Target, a CYTH domain-containing protein from unclassified Candidatus Absconditabacteria (possibly one domain of it): MAVEYETKVLNIDVEAVKQQLKELGAVFVGKKNFRRYVYDMNPPQAEKRMRLRTDGKITTLTIKHIVDRKAIDGVQEREVGVEDFDQMNTLLEQLDYRAKSYQENVRESFILGDCNLEVDSRPLIPAYLEIEGPNKEAVVEVLRKLSVSGEVTSENTTEVYKRYGINIKDYPTLSFS

Starting design, a 63-residue minibinder: GEEERRRRIHPQLQDAYYEARDFRAWVLRLHKAGALTEEQYRSLSAQQWEMMKEAHRLAALLQ

Predicted starting complex, target first:
Amino acid sequence: MAVEYETKVLNIDVEAVKQQLKELGAVFVGKKNFRRYVYDMNPPQAEKRMRLRTDGKITTLTIKHIVDRKAIDGVQEREVGVEDFDQMNTLLEQLDYRAKSYQENVRESFILGDCNLEVDSRPLIPAYLEIEGPNKEAVVEVLRKLSVSGEVTSENTTEVYKRYGINIKDYPTLSFS
Amino acid sequence: GEEERRRRIHPQLQDAYYEARDFRAWVLRLHKAGALTEEQYRSLSAQQWEMMKEAHRLAALLQ
């Protein structure tokens, strides 16, 4: 049975939404500033990628090896914590690993009613709100309480970028600067 | 600023909240991969939302 317990509201006014959440008594959970580099292996190997990620507090380096895309054990991962995102990238560059992509996003998380809400800001597109709940009725109730005028969709991030004429693959760097 | 005027999750619950979110992401990933029976998926999903519901209750109490 498919679970339809999450939705996005596109093209939001971030400050207006946050003010409405405050007035409705929503609990602010936290703000995360995500940054990530993706690297090919050197020399390149099919189905093997390296990623350096941070959420602003915790940074990790991960090697992912896709053995069989359709099996649960078809993706193998090894992950370690690293202390500094920028210094790790510099080290990797000195080892001749150059990132093939770099991306940023900012996510602010809230609780309202039985739902988790996130205001997600990404480069080149308007911010959007994600709502996730235990059932459809909970999500619909949150939507009813919020006076947002954006478009409701179930599209993933790649599809959302395409709405704005952006193919993510054409942007090796997606940053706010 | 705005941080000073908003209801905020208790700092000790913040990490637990994010861990519960990560667990749900894994349940969804396993279901999409076909690794769970429908009964297993429903059971894990229900348990995840009961945990999230408790996190929401504690966030309201421990402000």

The site lies mostly on the target's strands and neighboring loops. It offers nonpolar side chains such as Val27, Val29 and Ile111, alongside polar Asn116 and acidic Glu118 and Glu132. The binder meets it with two helices joined by a loop. All structures and outcomes here are computed, so any statement about binding is a forecast from a modeled interface, not a measurement. Each design alters the incumbent, the best design so far, and is compared with it.

## Design 1: H56R

H56R is expected to hurt. In the binder's second helix, His56 rests against target Ile111, Asp114 and Cys115 and hydrogen-bonds to Asn116 and the Gly113 backbone. The arginine design cannot be placed reliably, suggesting that a long, flexible side chain substitutes poorly for the compact ring.

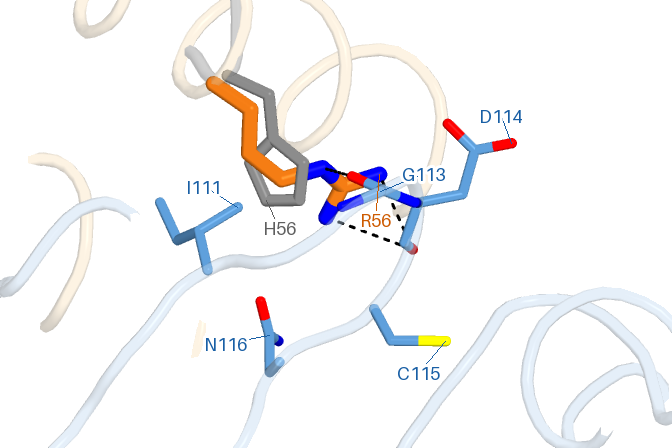
H56R, with the old side chain gray, the new one orange, and target Ile111, Gly113, Asp114, Cys115 and Asn116 blue. Here and below, any dashes link polar atoms that lie close in one sampled model; only those that persist from model to model count as bonds in the text.

## Design 2: Y18W

Y18W is expected to hurt badly. Tyr18, in the first helix, lies against target Val29 and Lys32. With tryptophan, no dependable binding arrangement emerges, perhaps because the larger ring system does not fit.

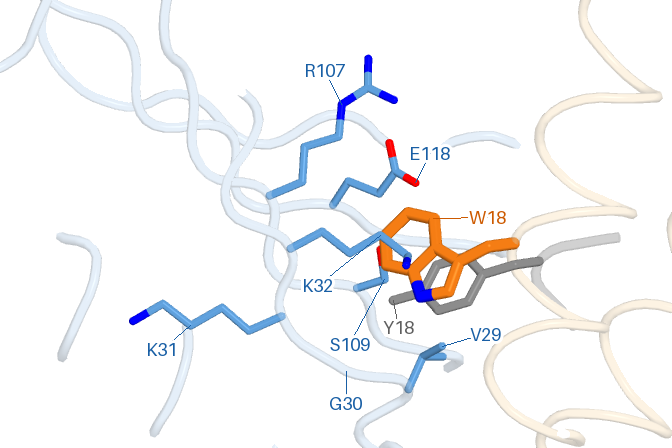
Y18W beside target Val29, Lys32 and Arg107.

## Design 3: Y41F

Y41F is expected to help greatly. Tyr41, in the second helix, touches target Val3, whereas phenylalanine, lacking the hydroxyl, makes no lasting target contact. The binder shifts: its His10 gains hydrogen bonds to the target backbone at Phe28 and Val29, and its Gln14 settles against Val29, while its Arg6 and Arg7 lose contacts with Lys22 and Gly25, respectively. The benefit probably comes from this repositioning. This design becomes the incumbent.

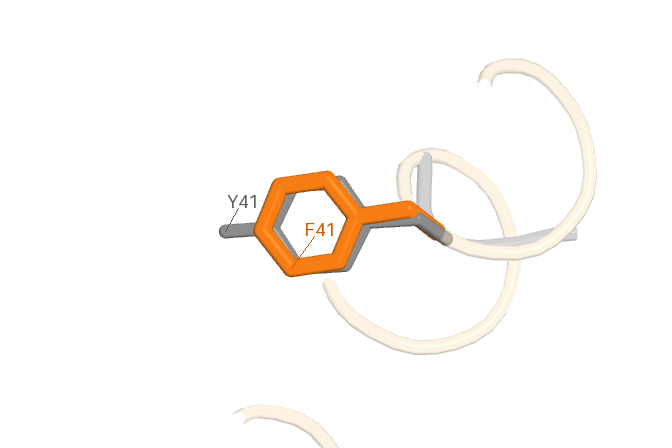
Y41F, with the old binder laid onto the new pose and no target residue near enough to draw.

## Design 4: L30F

L30F is expected to make little difference. Leu30, in the first helix, touches target Ile72 and Val75, and phenylalanine keeps only Val75. Binder Arg29 also moves away from the like-charged target Lys64, which may offset the loss. Leucine stays.

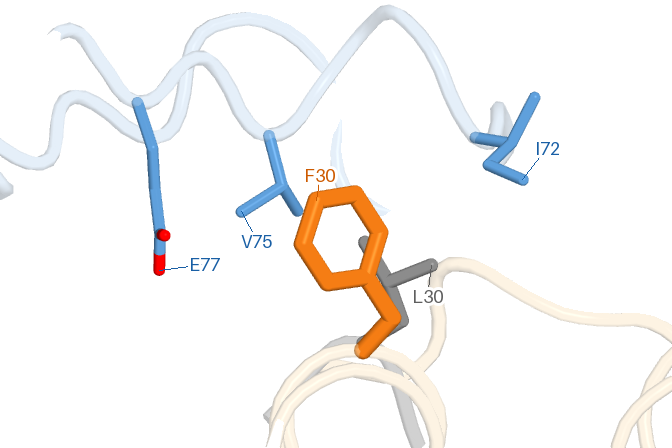
L30F near target Ile72, Val75 and Glu77.

## Design 5: L13N

A large setback comes with L13N, which is expected to hurt. Leu13, in the first helix, only grazes target Val27, Phe28, Val29 and Ile111, yet the asparagine design has no convincing placement. A polar amide may suit these nonpolar surroundings poorly, or it may weaken the helix.

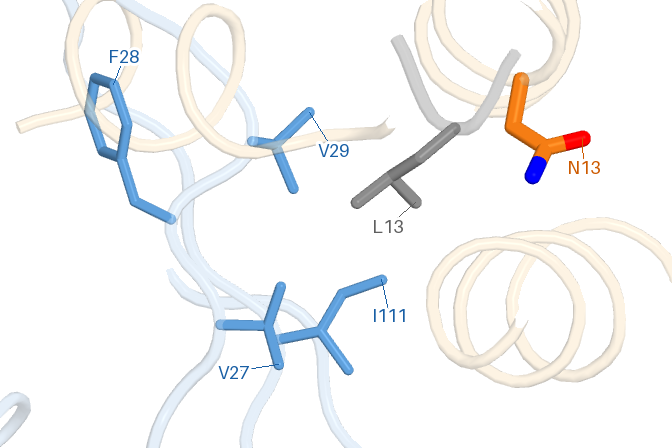
L13N, laid onto the earlier design's pose, near target Val27, Phe28, Val29 and Ile111.

## Design 6: Y18E

Y18E is expected neither to help nor to hurt. Glutamate gives up tyrosine's contact with target Val29 and its hydrogen bond to the Gly30 backbone, but still touches Lys32 and forms a salt bridge with Arg107. Nearby, binder Arg21 and Arg24 lose their salt bridges to target Glu132, and Arg24 pairs with Glu130. The trades appear to balance, and tyrosine stays.

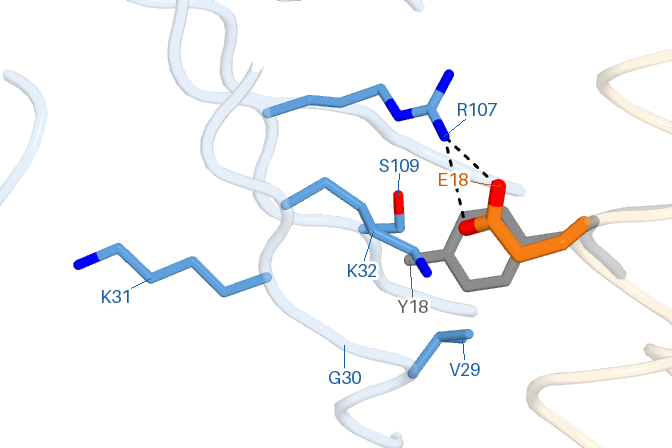
Y18E with target Val29, Gly30, Lys32 and Arg107.

## Design 7: Y17L

Y17L is expected to hurt considerably. From the first helix, Tyr17 spreads across target Val29, Ser109, Ile111 and Asn116 and hydrogen-bonds to Glu118. Leucine leaves the binding geometry uncertain, plausibly because it supplies neither the broad ring nor the hydroxyl.

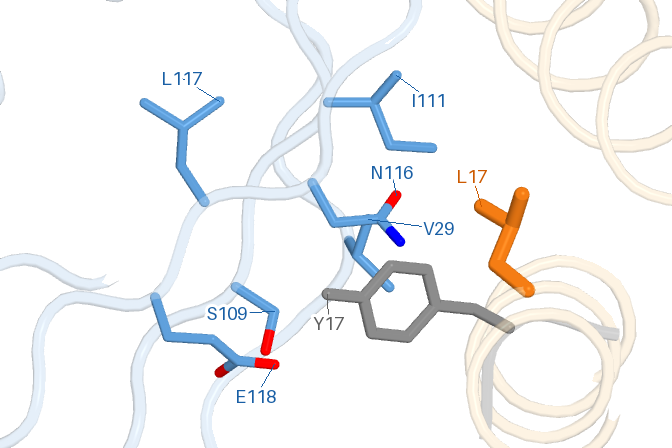
Y17L among target Val29, Ser109, Ile111, Asn116 and Glu118.

## Design 8: S43A

S43A is expected to hurt a great deal. Neither serine nor alanine at this second-helix position keeps steady contact with the target. Even so, the binder moves: His10 loses its hydrogen bonds to the target backbone, Tyr17 leaves target Ser109, and Arg7 returns to target Gly25. The local contacts do not explain the shift.

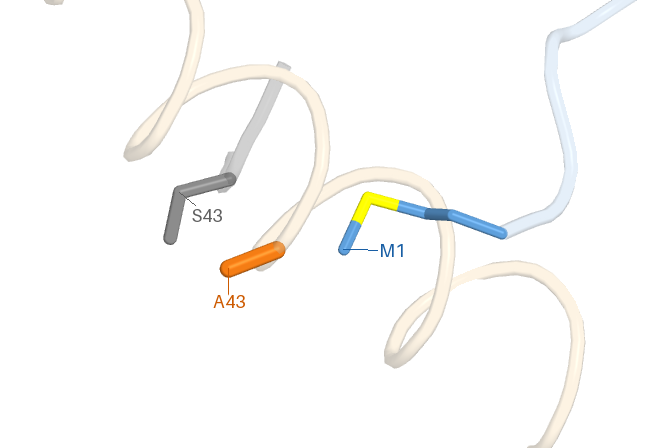
S43A near target Met1.

## Design 9: A35I

A35I is expected to hurt sharply. Ala35, in the binder's loop, forms a backbone-to-backbone hydrogen bond with target Arg69. Isoleucine loses it and merely brushes Arg69, Ala71 and Ile72. The binder shifts, giving up the His10 hydrogen bonds and the packing of Gln14 against target Val29. A bulky, branched side chain may disturb the loop's approach.

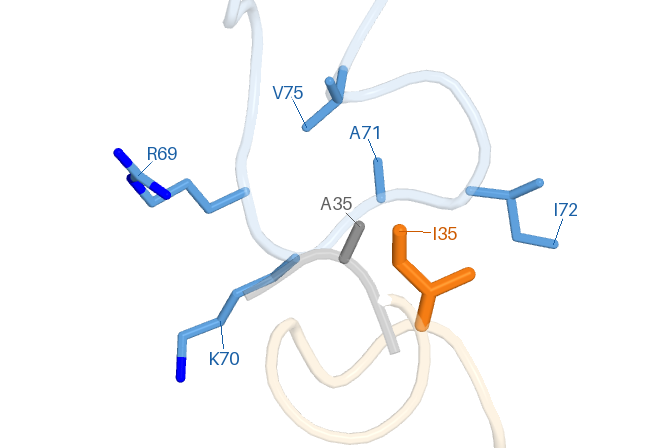
A35I beside target Arg69, Ala71 and Ile72.

## Design 10: A35V

A35V is expected to hurt severely. Valine loses the bond to target Arg69 and finds no stable contact, and the binder shifts with the same losses at His10 and Gln14. Valine and isoleucine both branch next to the backbone, a shape this loop seems to tolerate poorly.

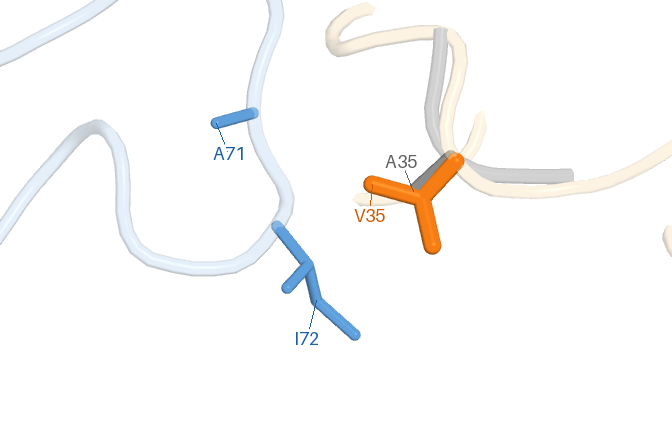
A35V, with the old binder laid onto the new pose, near target Ala71 and Ile72.

## Design 11: Y18D

Y18D is expected to hurt substantially. Replacing the ring that lies against target Val29 and Lys32 with aspartate leaves no trustworthy model of the complex. Since glutamate is tolerated, charge alone is an unlikely cause. Aspartate is shorter and less comfortable in a helix, so it may lose the packing without reaching target Arg107.

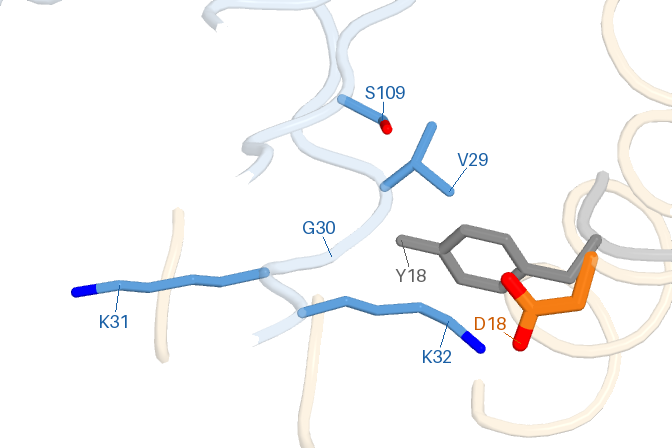
Y18D, laid onto the earlier design's pose, with target Val29, Gly30 and Lys32.

## Design 12: Q48Y

Q48Y is expected to help. Gln48, in the second helix, has no persistent partner on the target. Tyrosine lies against target Glu4 and Glu132 and hydrogen-bonds to Asn116 and Glu132. A broad ring with a polar tip seems well matched to this polar patch. This design, which retains Y41F, becomes the incumbent.

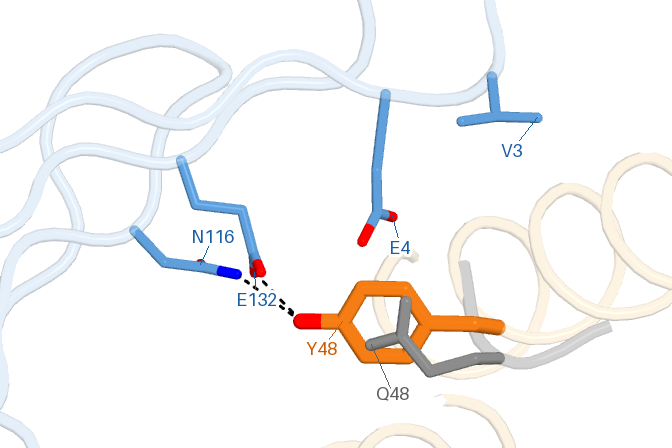
Q48Y with target Glu4, Asn116 and Glu132.

## Design 13: W49M

W49M is expected to leave binding much as it is. Trp49, in the second helix, covers target Glu4, Glu132, Gly133 and Pro134, while methionine touches Val3 and Glu4. Binder Tyr48 loses its hydrogen bond to target Asn116, but binder Arg21 moves clear of the like-charged target Arg107. The large ring appears replaceable, though without a gain, so tryptophan stays.

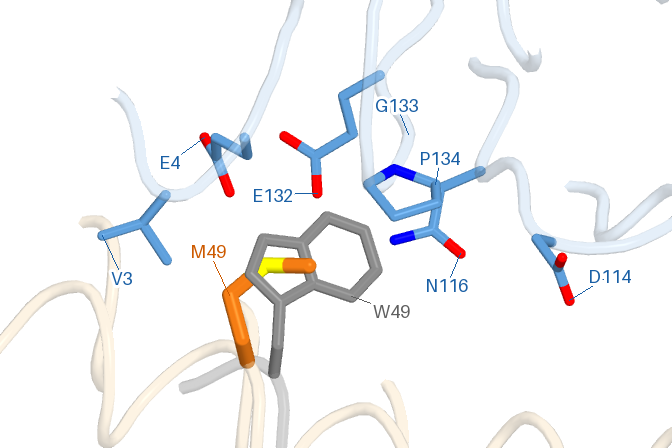
W49M near target Val3, Glu4, Glu132, Gly133 and Pro134.

## Design 14: Y48I

Y48I is expected to hurt markedly. Isoleucine cannot reproduce tyrosine's side-chain hydrogen bonds to target Asn116 and Glu132, and the binder's position becomes uncertain. Taken with the glutamine result, this suggests that the site rewards reach, a ring and a polar tip together, rather than polarity or greasiness alone.

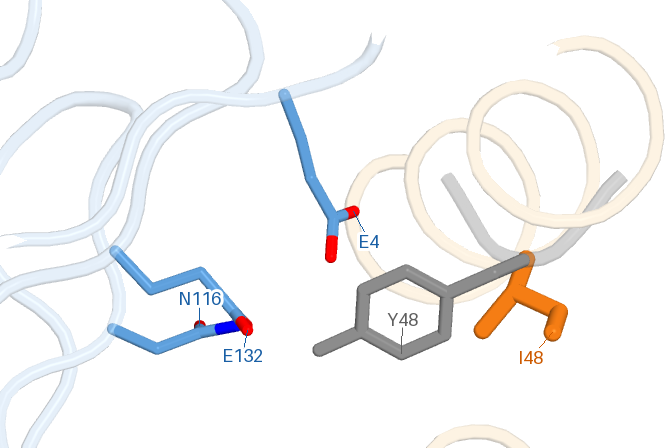
Y48I, laid onto the earlier design's pose, with target Glu4, Asn116 and Glu132.

## Design 15: A33Q

No real effect is expected from A33Q. At the end of the first helix, Ala33 skims target Arg69 and Val75. Glutamine skims those and Lys70, and binder Ala35 gains contact with Lys70. This peripheral position seems to have room to spare, and alanine stays.

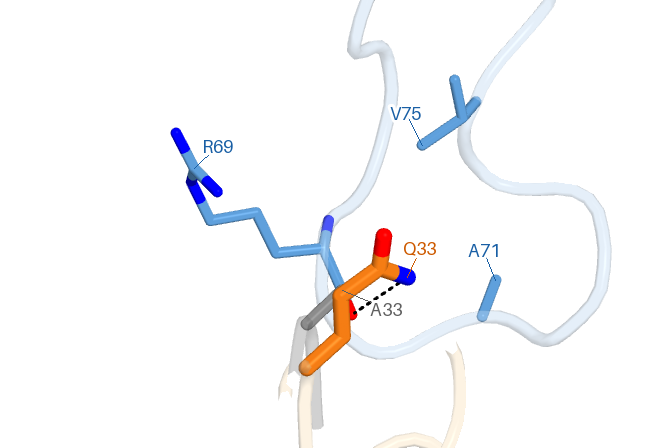
A33Q near target Arg69, Ala71 and Val75.

## Design 16: H10F

H10F is expected to be about neutral. In the first helix, phenylalanine replaces histidine's hydrogen bonds to the backbone of target Phe28 and Val29 with packing against the same residues, while binder Gln14 loses its packing against Val29. Nonpolar contact apparently compensates, so these hydrogen bonds need not be essential. Histidine stays.

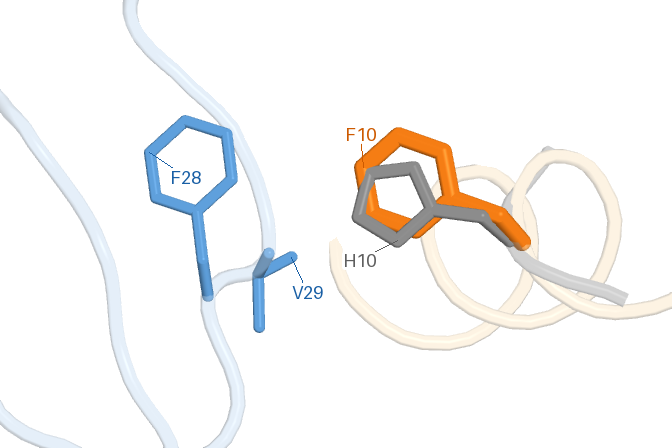
H10F against target Phe28 and Val29.

## Design 17: L30M

L30M is expected to change little. Like phenylalanine, methionine keeps target Val75 but loses Ile72, and binder Arg29 draws away from target Lys64. The position seems to accept several nonpolar shapes, and leucine stays.

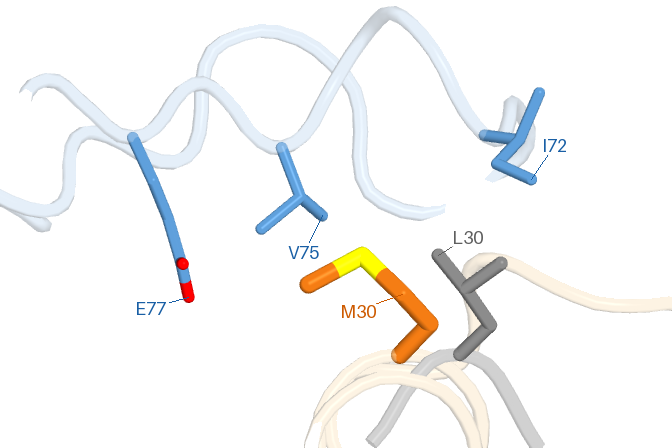
L30M near target Ile72, Val75 and Glu77.

## What the predictions favor

The best design carries Y41F+Q48Y. Its modeled interface is confident, and it is expected to bind much better than the starting design.

Final sequence: GEEERRRRIHPQLQDAYYEARDFRAWVLRLHKAGALTEEQFRSLSAQYWEMMKEAHRLAALLQ

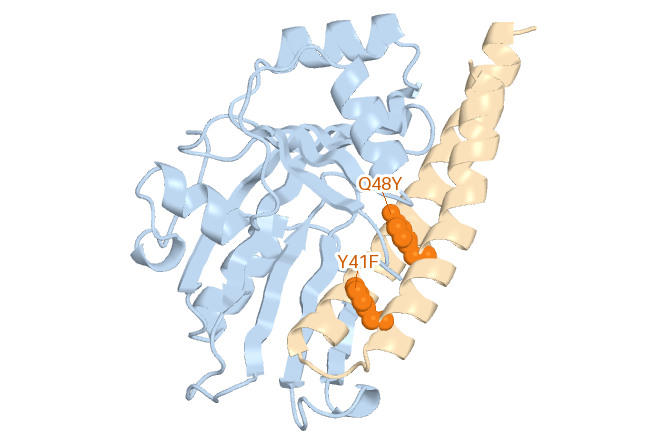
The final complex, with the target pale blue, the binder pale orange and the side chains that differ from the start as orange spheres.

On the first helix, the predictions favor nonpolar Leu13 against target Val29 and tyrosine at 17, bridging Val29, Ile111 and Glu118. Position 18 accepts tyrosine or glutamate. Binder Arg21 and Arg24 pair with the acidic patch around target Glu132, although neither is varied here.

On the second helix, they favor tyrosine at 48, bonding to target Asn116 and Glu132, and compact histidine at 56. Phe41 and Ser43 appear to influence how the binder sits without steadily touching the target, and the loop does best with alanine at 35. Positions 10, 30, 33 and 49 tolerate the alternatives tried.

The changes to avoid, by these predictions, are asparagine at 13, leucine at 17, tryptophan or aspartate at 18, valine or isoleucine at 35, alanine at 43, isoleucine at 48 and arginine at 56.